Designing a nanobody against a Bacillales inositol-1-monophosphatase

A histidine sits in a loop beside a helical patch on the target, inositol-1-monophosphatase from Bacillales. Its ring can both form hydrogen bonds and lie against nonpolar side chains. The binder is a nanobody, with three variable loops, CDR1 to CDR3, on a supporting framework. All structures and binding outcomes here are computed predictions, not laboratory measurements.

Target sequence: MRNPEIKEWGMLAKQCALGAGKLIEEMLAHPLEVMYKSSASDLVTSVDRAVEQLVIDKIMKAYPDHGILGEEGLIACKPDEFDTVWMVDPIDGTTNFVHQQQNYCISIAVYHKGVCEVGVVYDPTREEMFYAERGGGAFLNDEPLQVKRNKEMKEALLSTSLFWNRRAMKSGLSEKMQHLAHRSRGIRVYGVAALELAYVAAGRLDAYISLNLNPWDYGAGRLLVEEAGCMISALDGTDLPFAERSSILAANPNLYNFLLEFLMERPL

Starting nanobody: EVQLQASGGGLVQAGGSLRLSCAASRSLDDLVIFGWYRQAPGKQRELVASILFDGLTLYPDSVKGRFAISRDNAENTVYLQMNSLKPEDTAVYYCNTLDYNIQNFWGQGTQVTVSS

Folding the sequences together gives this model.
Amino acid sequence: MRNPEIKEWGMLAKQCALGAGKLIEEMLAHPLEVMYKSSASDLVTSVDRAVEQLVIDKIMKAYPDHGILGEEGLIACKPDEFDTVWMVDPIDGTTNFVHQQQNYCISIAVYHKGVCEVGVVYDPTREEMFYAERGGGAFLNDEPLQVKRNKEMKEALLSTSLFWNRRAMKSGLSEKMQHLAHRSRGIRVYGVAALELAYVAAGRLDAYISLNLNPWDYGAGRLLVEEAGCMISALDGTDLPFAERSSILAANPNLYNFLLEFLMERPL
Amino acid sequence: EVQLQASGGGLVQAGGSLRLSCAASRSLDDLVIFGWYRQAPGKQRELVASILFDGLTLYPDSVKGRFAISRDNAENTVYLQMNSLKPEDTAVYYCNTLDYNIQNFWGQGTQVTVSS
């Protein structure tokens, strides 16, 4: 039996993501883009904080005994002290936000007793809401997401930024990314972890590989990937942790085992 | 619902100073952005200062260094200090705010006239 509260948490998570997107749009319109150029980094910080505060206020009004773990840290949260914890990234992709004013997203996950039950990734510029409930499937704007089961590595579109990551370079992982680029249809780098995970769930990407993401970066995307019938883990194949940093391998099920084995091989 | 009461406009000589006030009907803690706009005859309305909930202030180059926006949470009031006024600062000045429910509210205009 599904917990009936999960549906209510999902509705609130969607409302939070929609409200966040509208607040971002109004804040950027309100102070005007001409002023944005002169104080870009300070404005991004203020927008991140305003969005996180909006989400905190909505959650605490409905669920004053839930925990909230946000990127800006506006409310103190020791996740182990709460049965239900919300993982909030008010703006994933802040570089894109500053430079492009698009290709960023809001990411909200709800964990209950250490299990991710709800995930929302919202792209406000494209008005694309990626949504999942554990056991309920994954959706883009209420349309079900379906995994393709005939994808081959030669035809795969991969996402990774590990070509220039210093730890990846020292470990030989960056060279492995070069080999994957040669063996695939190509590489895309969006710079927005939550959206790249949502794109794996949607079949727009066939894999995503990253070294070091915060729980608010991957929390929602992990559920989307799982509920779409794709595979996700740390790079060593272990399950993703609760509320800790982790590496990420997310992939179409036809590619996952090959990628995992390839990544675990000794350096080239 | 937020009601804004703008005041402090008037006639001032060039080089002088003037302070505008915008009193809000609700706590400033409920509000995300305050903005002061102005509209001169025959021109489009333009933003001249903003202050965000966290104290960040933003100014276009045309008034930077001459205008200062500030807030007083105890009085639920936002101020625009205008120094070194020029005849081209003559306009009707409006205050505006955005709340956390994504609603915009405007005050009535207050006339500022700068004589040479």

Residues are numbered sequentially along each chain, not by an antibody scheme, and the target's histidine is H30. Every swap is in the binder. Each design is built from and compared with the working design, the best so far.

1. In CDR2, L56 rests against the target's D42 and L43. Say we engineer L56Y into the binder: is the prediction a gain, a loss, or no real change? Result: a predicted loss. The tyrosine keeps D42 and reaches M35 but leaves L43, while binder I33 loses target H30. The larger ring probably fits less well beside L43 than leucine does.

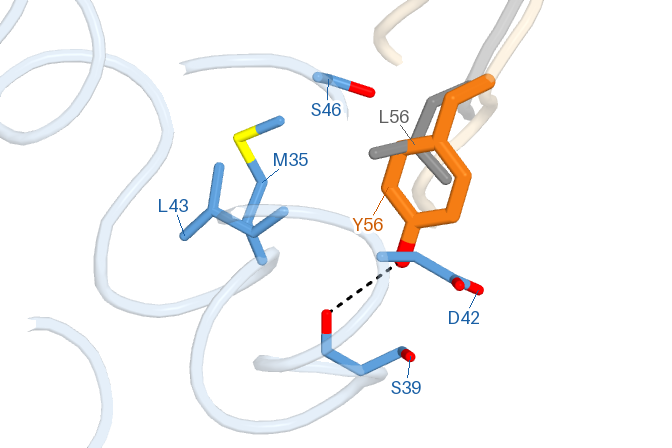
L56Y near target M35, D42 and L43, with the old side chain in gray, the new one in orange and target residues in blue. Only one of the repeated predictions is pictured each time, with dashes for its possible hydrogen bonds; the discussion ignores those that don't recur across predictions.

2. D54, also in CDR2, nestles against target S46 and hydrogen-bonds to it. Is D54Q predicted to improve on the working design? Result: no, a large predicted step backward. The glutamine lies against target R49, and the bond to S46 is gone. It is longer than aspartate and uncharged, so it may be poorly placed to accept the serine's hydrogen bond.

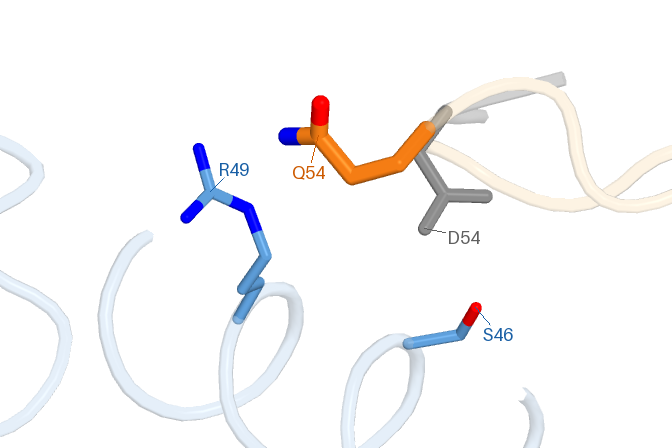
D54Q with target S46 and R49.

3. L58 in CDR2 touches target M35. If we introduce L58R, should we expect the binder to improve? Result: no, expect a decline. The arginine hydrogen-bonds to the backbone of target M27, and binder L47 gains H30. However, binder I33 loses H30 and N104 loses its bond to target E26. Accommodating the long side chain seems to cost more than its new bond returns.

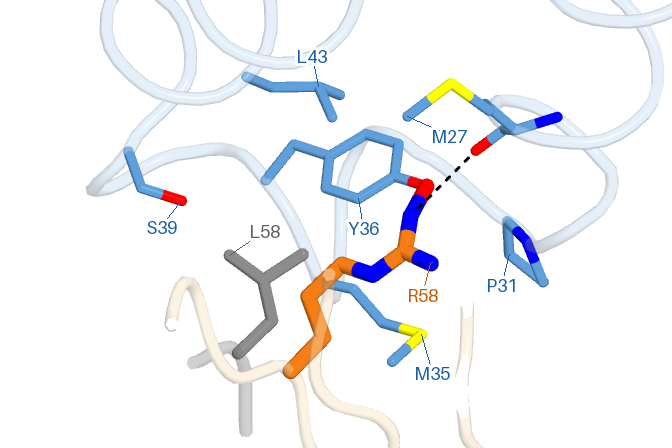
L58R with target M27, P31 and M35.

4. In CDR2, F53 lies against target S46, R49 and A50, L56 meets D42 and L43, L58 meets M35, and Y59 only grazes M35. With F53L/L56K/L58E/Y59L, is the forecast a gain, a loss, or no real change? Result: a large predicted loss. The binder can no longer be placed reliably, so there are no new contacts to interpret. Removing a ring and charging two nonpolar positions may be too disruptive, but no single swap can be blamed.

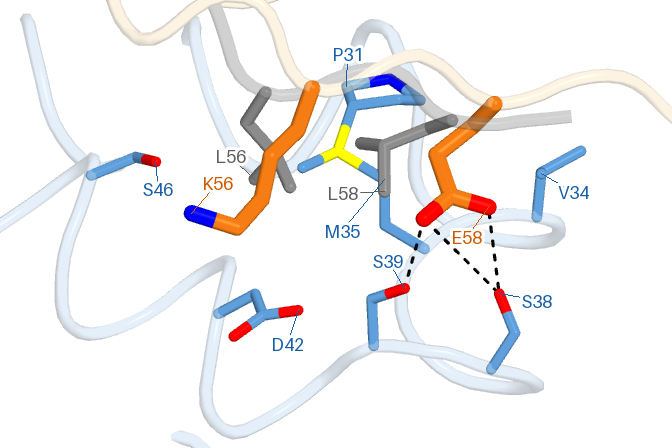
L58E and L56K with target M35, D42 and S46.

5. In CDR3, I102 sits against target K22, L23 and E26, while N104 hydrogen-bonds to E26 and H30. Is I102V/N104H predicted to be an improvement? Result: yes, a predicted improvement, and it becomes the working design. Valine keeps the isoleucine's partners, and histidine bonds to E26 only. Target H30 gains contact with framework L47 and a hydrogen bond with CDR2's S50. The pair may let the binder settle better around H30, though their contributions cannot be separated.

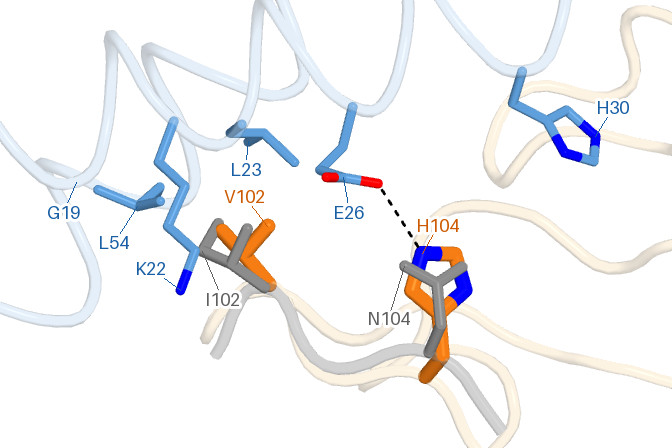
I102V and N104H with target K22, L23, E26 and H30.

6. T57 in CDR2 has no lasting contact with the target. Should we expect T57I to help? Result: no, expect no meaningful change, and the swap is not kept. Isoleucine does not engage the target either, which probably explains why trading a hydroxyl for more hydrocarbon matters so little.

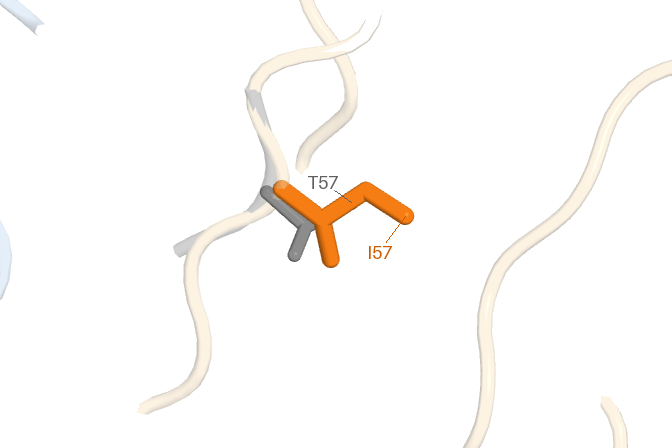
T57I, with no target residue close enough to be drawn.

7. F53 still covers target S46, R49 and A50, and L58 now lies against P31 and V34. Say we make F53L/L58P: gain, loss, or no real change in predicted binding? Result: a large predicted loss. L53 makes no consistent contact, and P58 moves to target M35 and Y36. Binder I33, L47 and S50 all let go of H30. Leucine may be too small to replace the ring, and proline may distort the backbone; either could be responsible.

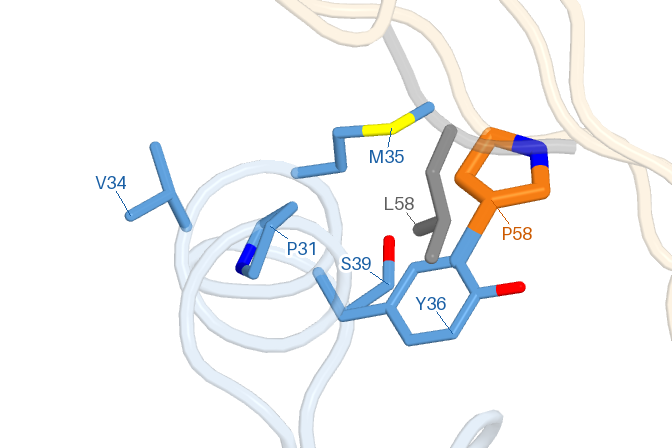
L58P with target P31, V34, M35 and Y36.

8. I33 in CDR1 touches target M27 and H30, and D54 bonds to S46. Y59 and CDR3's N101 merely brush target V34 and K58, respectively. Is I33Y/D54N/Y59F/N101S predicted to beat the working design? Result: no, a large predicted step backward. N54 keeps the S46 bond, F59 still brushes V34, and S101 is out of contact. Y33 only skims E26, while binder L47 and S50 lose H30. A ring too bulky for position 33 is a plausible cause, although the other swaps may share the blame.

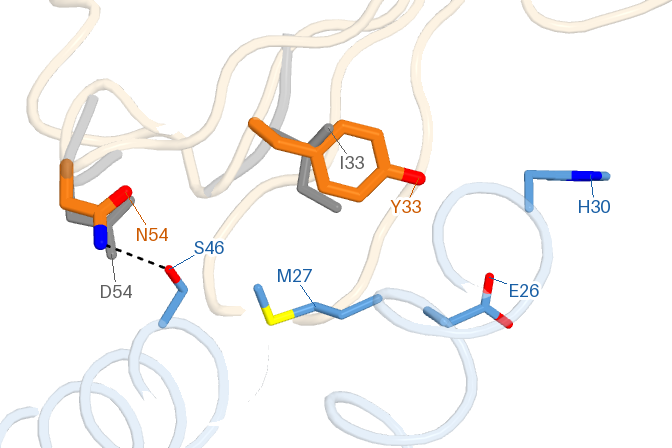
I33Y and D54N with target E26, M27, H30 and S46.

9. L52 in CDR2 lightly touches target M27, L43 and S46. The binder's T57, and its D30 and L31 in CDR1, make no regular contact. If we introduce D30S/L31F/L52F/T57I, should we expect improvement? Result: yes, improvement is expected, and all four swaps join the working design. F52 presses against target M27, H30, L43 and S46, though binder V32 loses L23. The other new residues stay clear of the target. The ring probably fills space that leucine left open, but L52F is not tested alone.

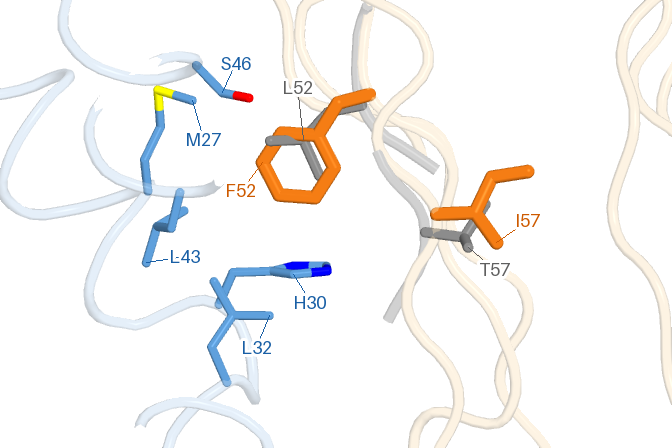
L52F and T57I with target M27, H30, L43 and S46.

10. F52 now spans target M27, H30, L43 and S46. V102 meets K22, L23 and E26, H104 bonds to E26, and D29 in CDR1 has no stable partner. Does D29S/F52I/V102I/H104R bring a predicted gain, a loss, or no real change? Result: a predicted loss. R104 forms a salt bridge with target E26 and a hydrogen bond with H30, I102 keeps the same partners, and S29 stays free. But I52 only grazes M27 and S46, and binder I33, L47 and S50 lose H30. The new salt bridge apparently cannot offset the looser fit.

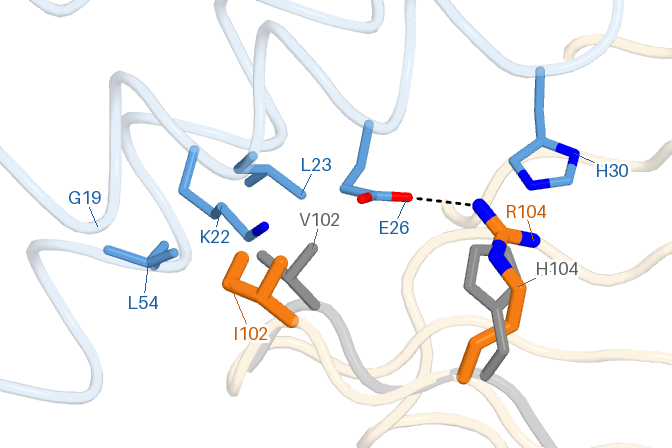
V102I and H104R with target K22, L23, E26 and H30.

11. F53 lies along target S46, R49 and A50, and CDR3's Y100 covers A50, Q53 and L54. Would F53Y/Y100G be predicted to improve matters? Result: no, a large predicted step backward. Y53 hydrogen-bonds to the backbone of S46 and A50 but no longer rests on R49, and binder D54 sits less snugly against S46. G100 scarcely reaches L54. Losing the ring at 100 probably leaves helical surface uncovered, though the added hydroxyl at 53 may also hurt.

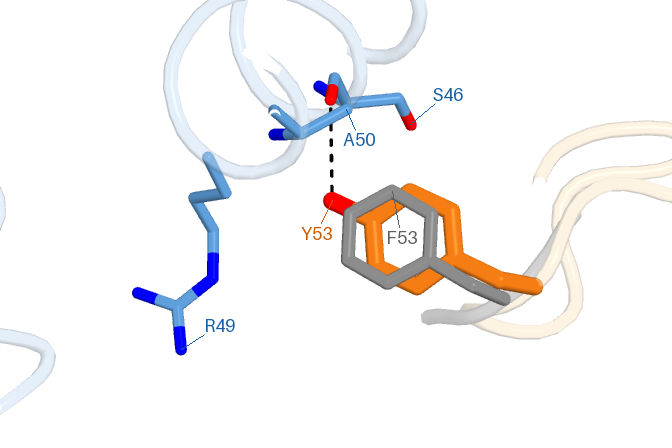
F53Y with target S46, R49 and A50.

12. I33 touches target H30, F53 meets S46, R49 and A50, CDR3's D99 brushes L23, and H104 bonds to E26. Should we expect I33T/F53Y/D99R/H104F to improve the binder? Result: no, expect a steep decline. The prediction settles on no trustworthy binding position, so contacts cannot explain the result. Phenylalanine cannot make histidine's hydrogen bond, but that is only one possible cause among swaps in all three loops.

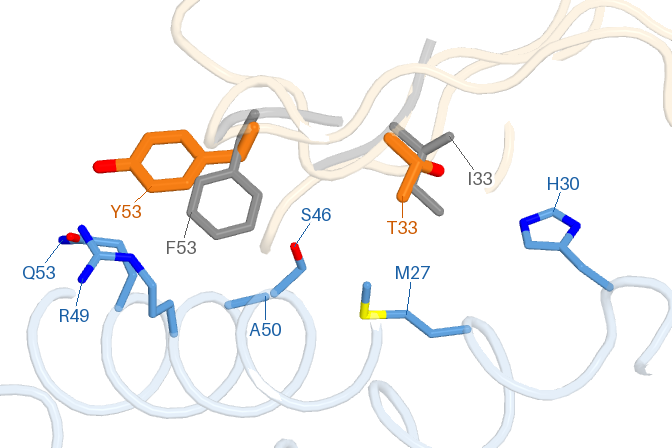
F53Y and I33T with target M27, H30, S46, R49 and A50.

13. F52 contacts target M27, H30, L43 and S46, L56 contacts D42 and L43, and Y100 contacts A50, Q53 and L54. Y59 has no regular partner. Say we make F52Y/L56D/Y59G/Y100S: is a gain, a loss, or no real change predicted? Result: a predicted loss. The binder docks differently. Y52 bonds to the backbone of target Q15 and meets G19 and K58, D56 forms a salt bridge with K58, G59 skims E26, and S100 reaches M11 and K14. Making the binding face more polar may have removed what held the original arrangement.

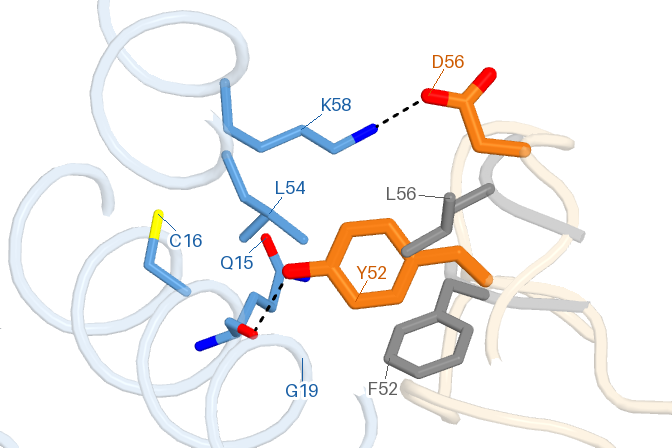
F52Y and L56D with target Q15, G19 and K58, the old binder being laid onto the new pose.

14. In the working design, L58 now only grazes target S39. Is L58N predicted to be an improvement? Result: yes, a predicted improvement, and it becomes the working design. The asparagine tucks against target H30 and P31. Binder V32 regains L23, while Y100 gives up L54. No hydrogen bond from N58 appears, so the likely explanation is that a compact, neutral, polar side chain fits this loop better than leucine or arginine.

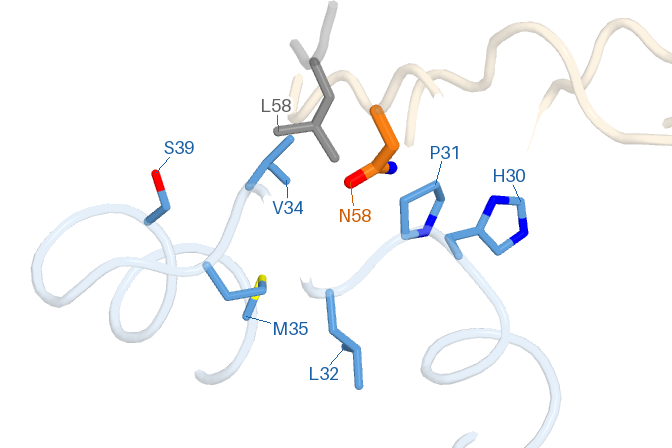
L58N with target H30, P31 and S39.

15. F52 rests on target M27, H30 and L43, and F53 on S46, R49 and A50. If we introduce F52L/F53A, should we expect improvement? Result: no, expect a steep decline. L52 keeps only M27, A53 falls out of contact, and binder S50 loses its bond to H30. N58 gains target M35 and Y100 recovers L54, but these seem poor compensation for the surface that the two rings covered.

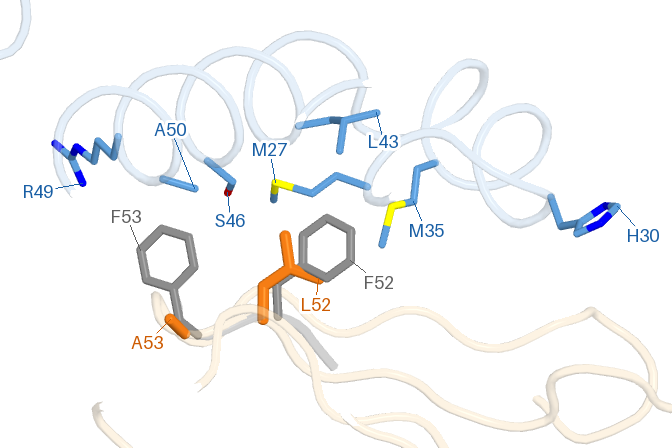
F52L and F53A with target M27, H30, L43, S46, R49 and A50.

16. V32 in CDR1 touches target L23 and M27, and N58 touches H30 and P31. In CDR3, L98 meets E26, and Y100 meets A50 and Q53. Does V32I/N58D/L98F/Y100M give a predicted gain, a loss, or no real change? Result: a predicted loss. F98 adds target M27, but I32 loses L23, D58 moves to V34, and M100 trades A50 for L54. Binder F52 also loses H30. Weaker enclosure of that histidine is a possible cause, though no swap is isolated.

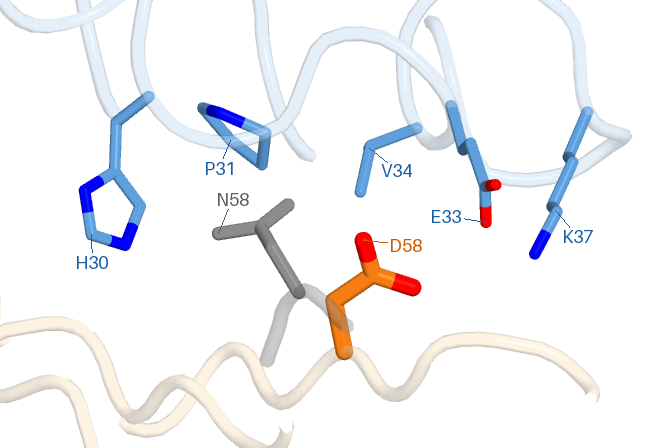
N58D with target H30, P31 and V34.

The best design overall is design 14, which carries D30S/L31F/L52F/T57I/L58N/I102V/N104H. It is predicted to bind far better than the starting nanobody, and its interface is modelled with confidence.

Final nanobody: EVQLQASGGGLVQAGGSLRLSCAASRSLDSFVIFGWYRQAPGKQRELVASIFFDGLINYPDSVKGRFAISRDNAENTVYLQMNSLKPEDTAVYYCNTLDYNVQHFWGQGTQVTVSS

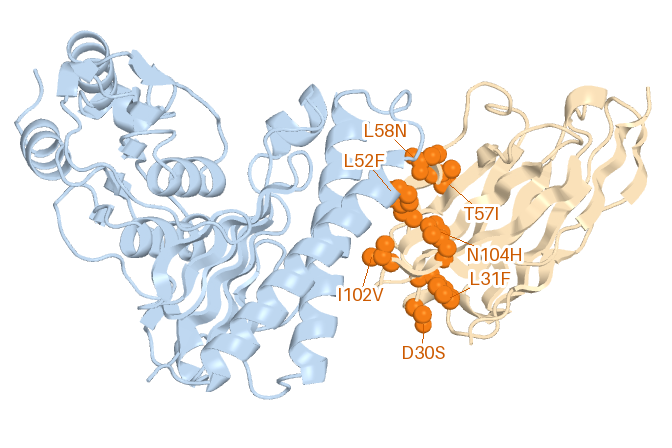
The whole final complex, with the target in pale blue, the binder in pale orange and side chains that differ from the start as orange spheres.

The predictions favor a binder that surrounds target H30 and its neighbors M27 and P31. That means aliphatic side chains at 32, 33 and 47, a serine at 50 to hydrogen-bond to the histidine, phenylalanine at 52, and a compact, neutral asparagine at 58.

Along target D42 to Q53, they favor phenylalanine at 53, a short hydrogen-bond acceptor such as aspartate at 54, leucine at 56 and tyrosine at 100. Near target K22, L23 and E26, they favor leucine at 98, valine at 102 and histidine at 104 to bond with the glutamate. Only positions 54, 56, 57 and 58 are varied alone, so the other preferences are less certain. Binder D61 remains near the like-charged target E33, a possible repulsion left untested.

The predictions argue against shrinking the rings at 52, 53 and 100, adding bulk at 33 or 56, lengthening 54, and placing a charge or proline at 58. They also argue against accepting a new hydrogen bond or salt bridge at the cost of the close fit around target H30.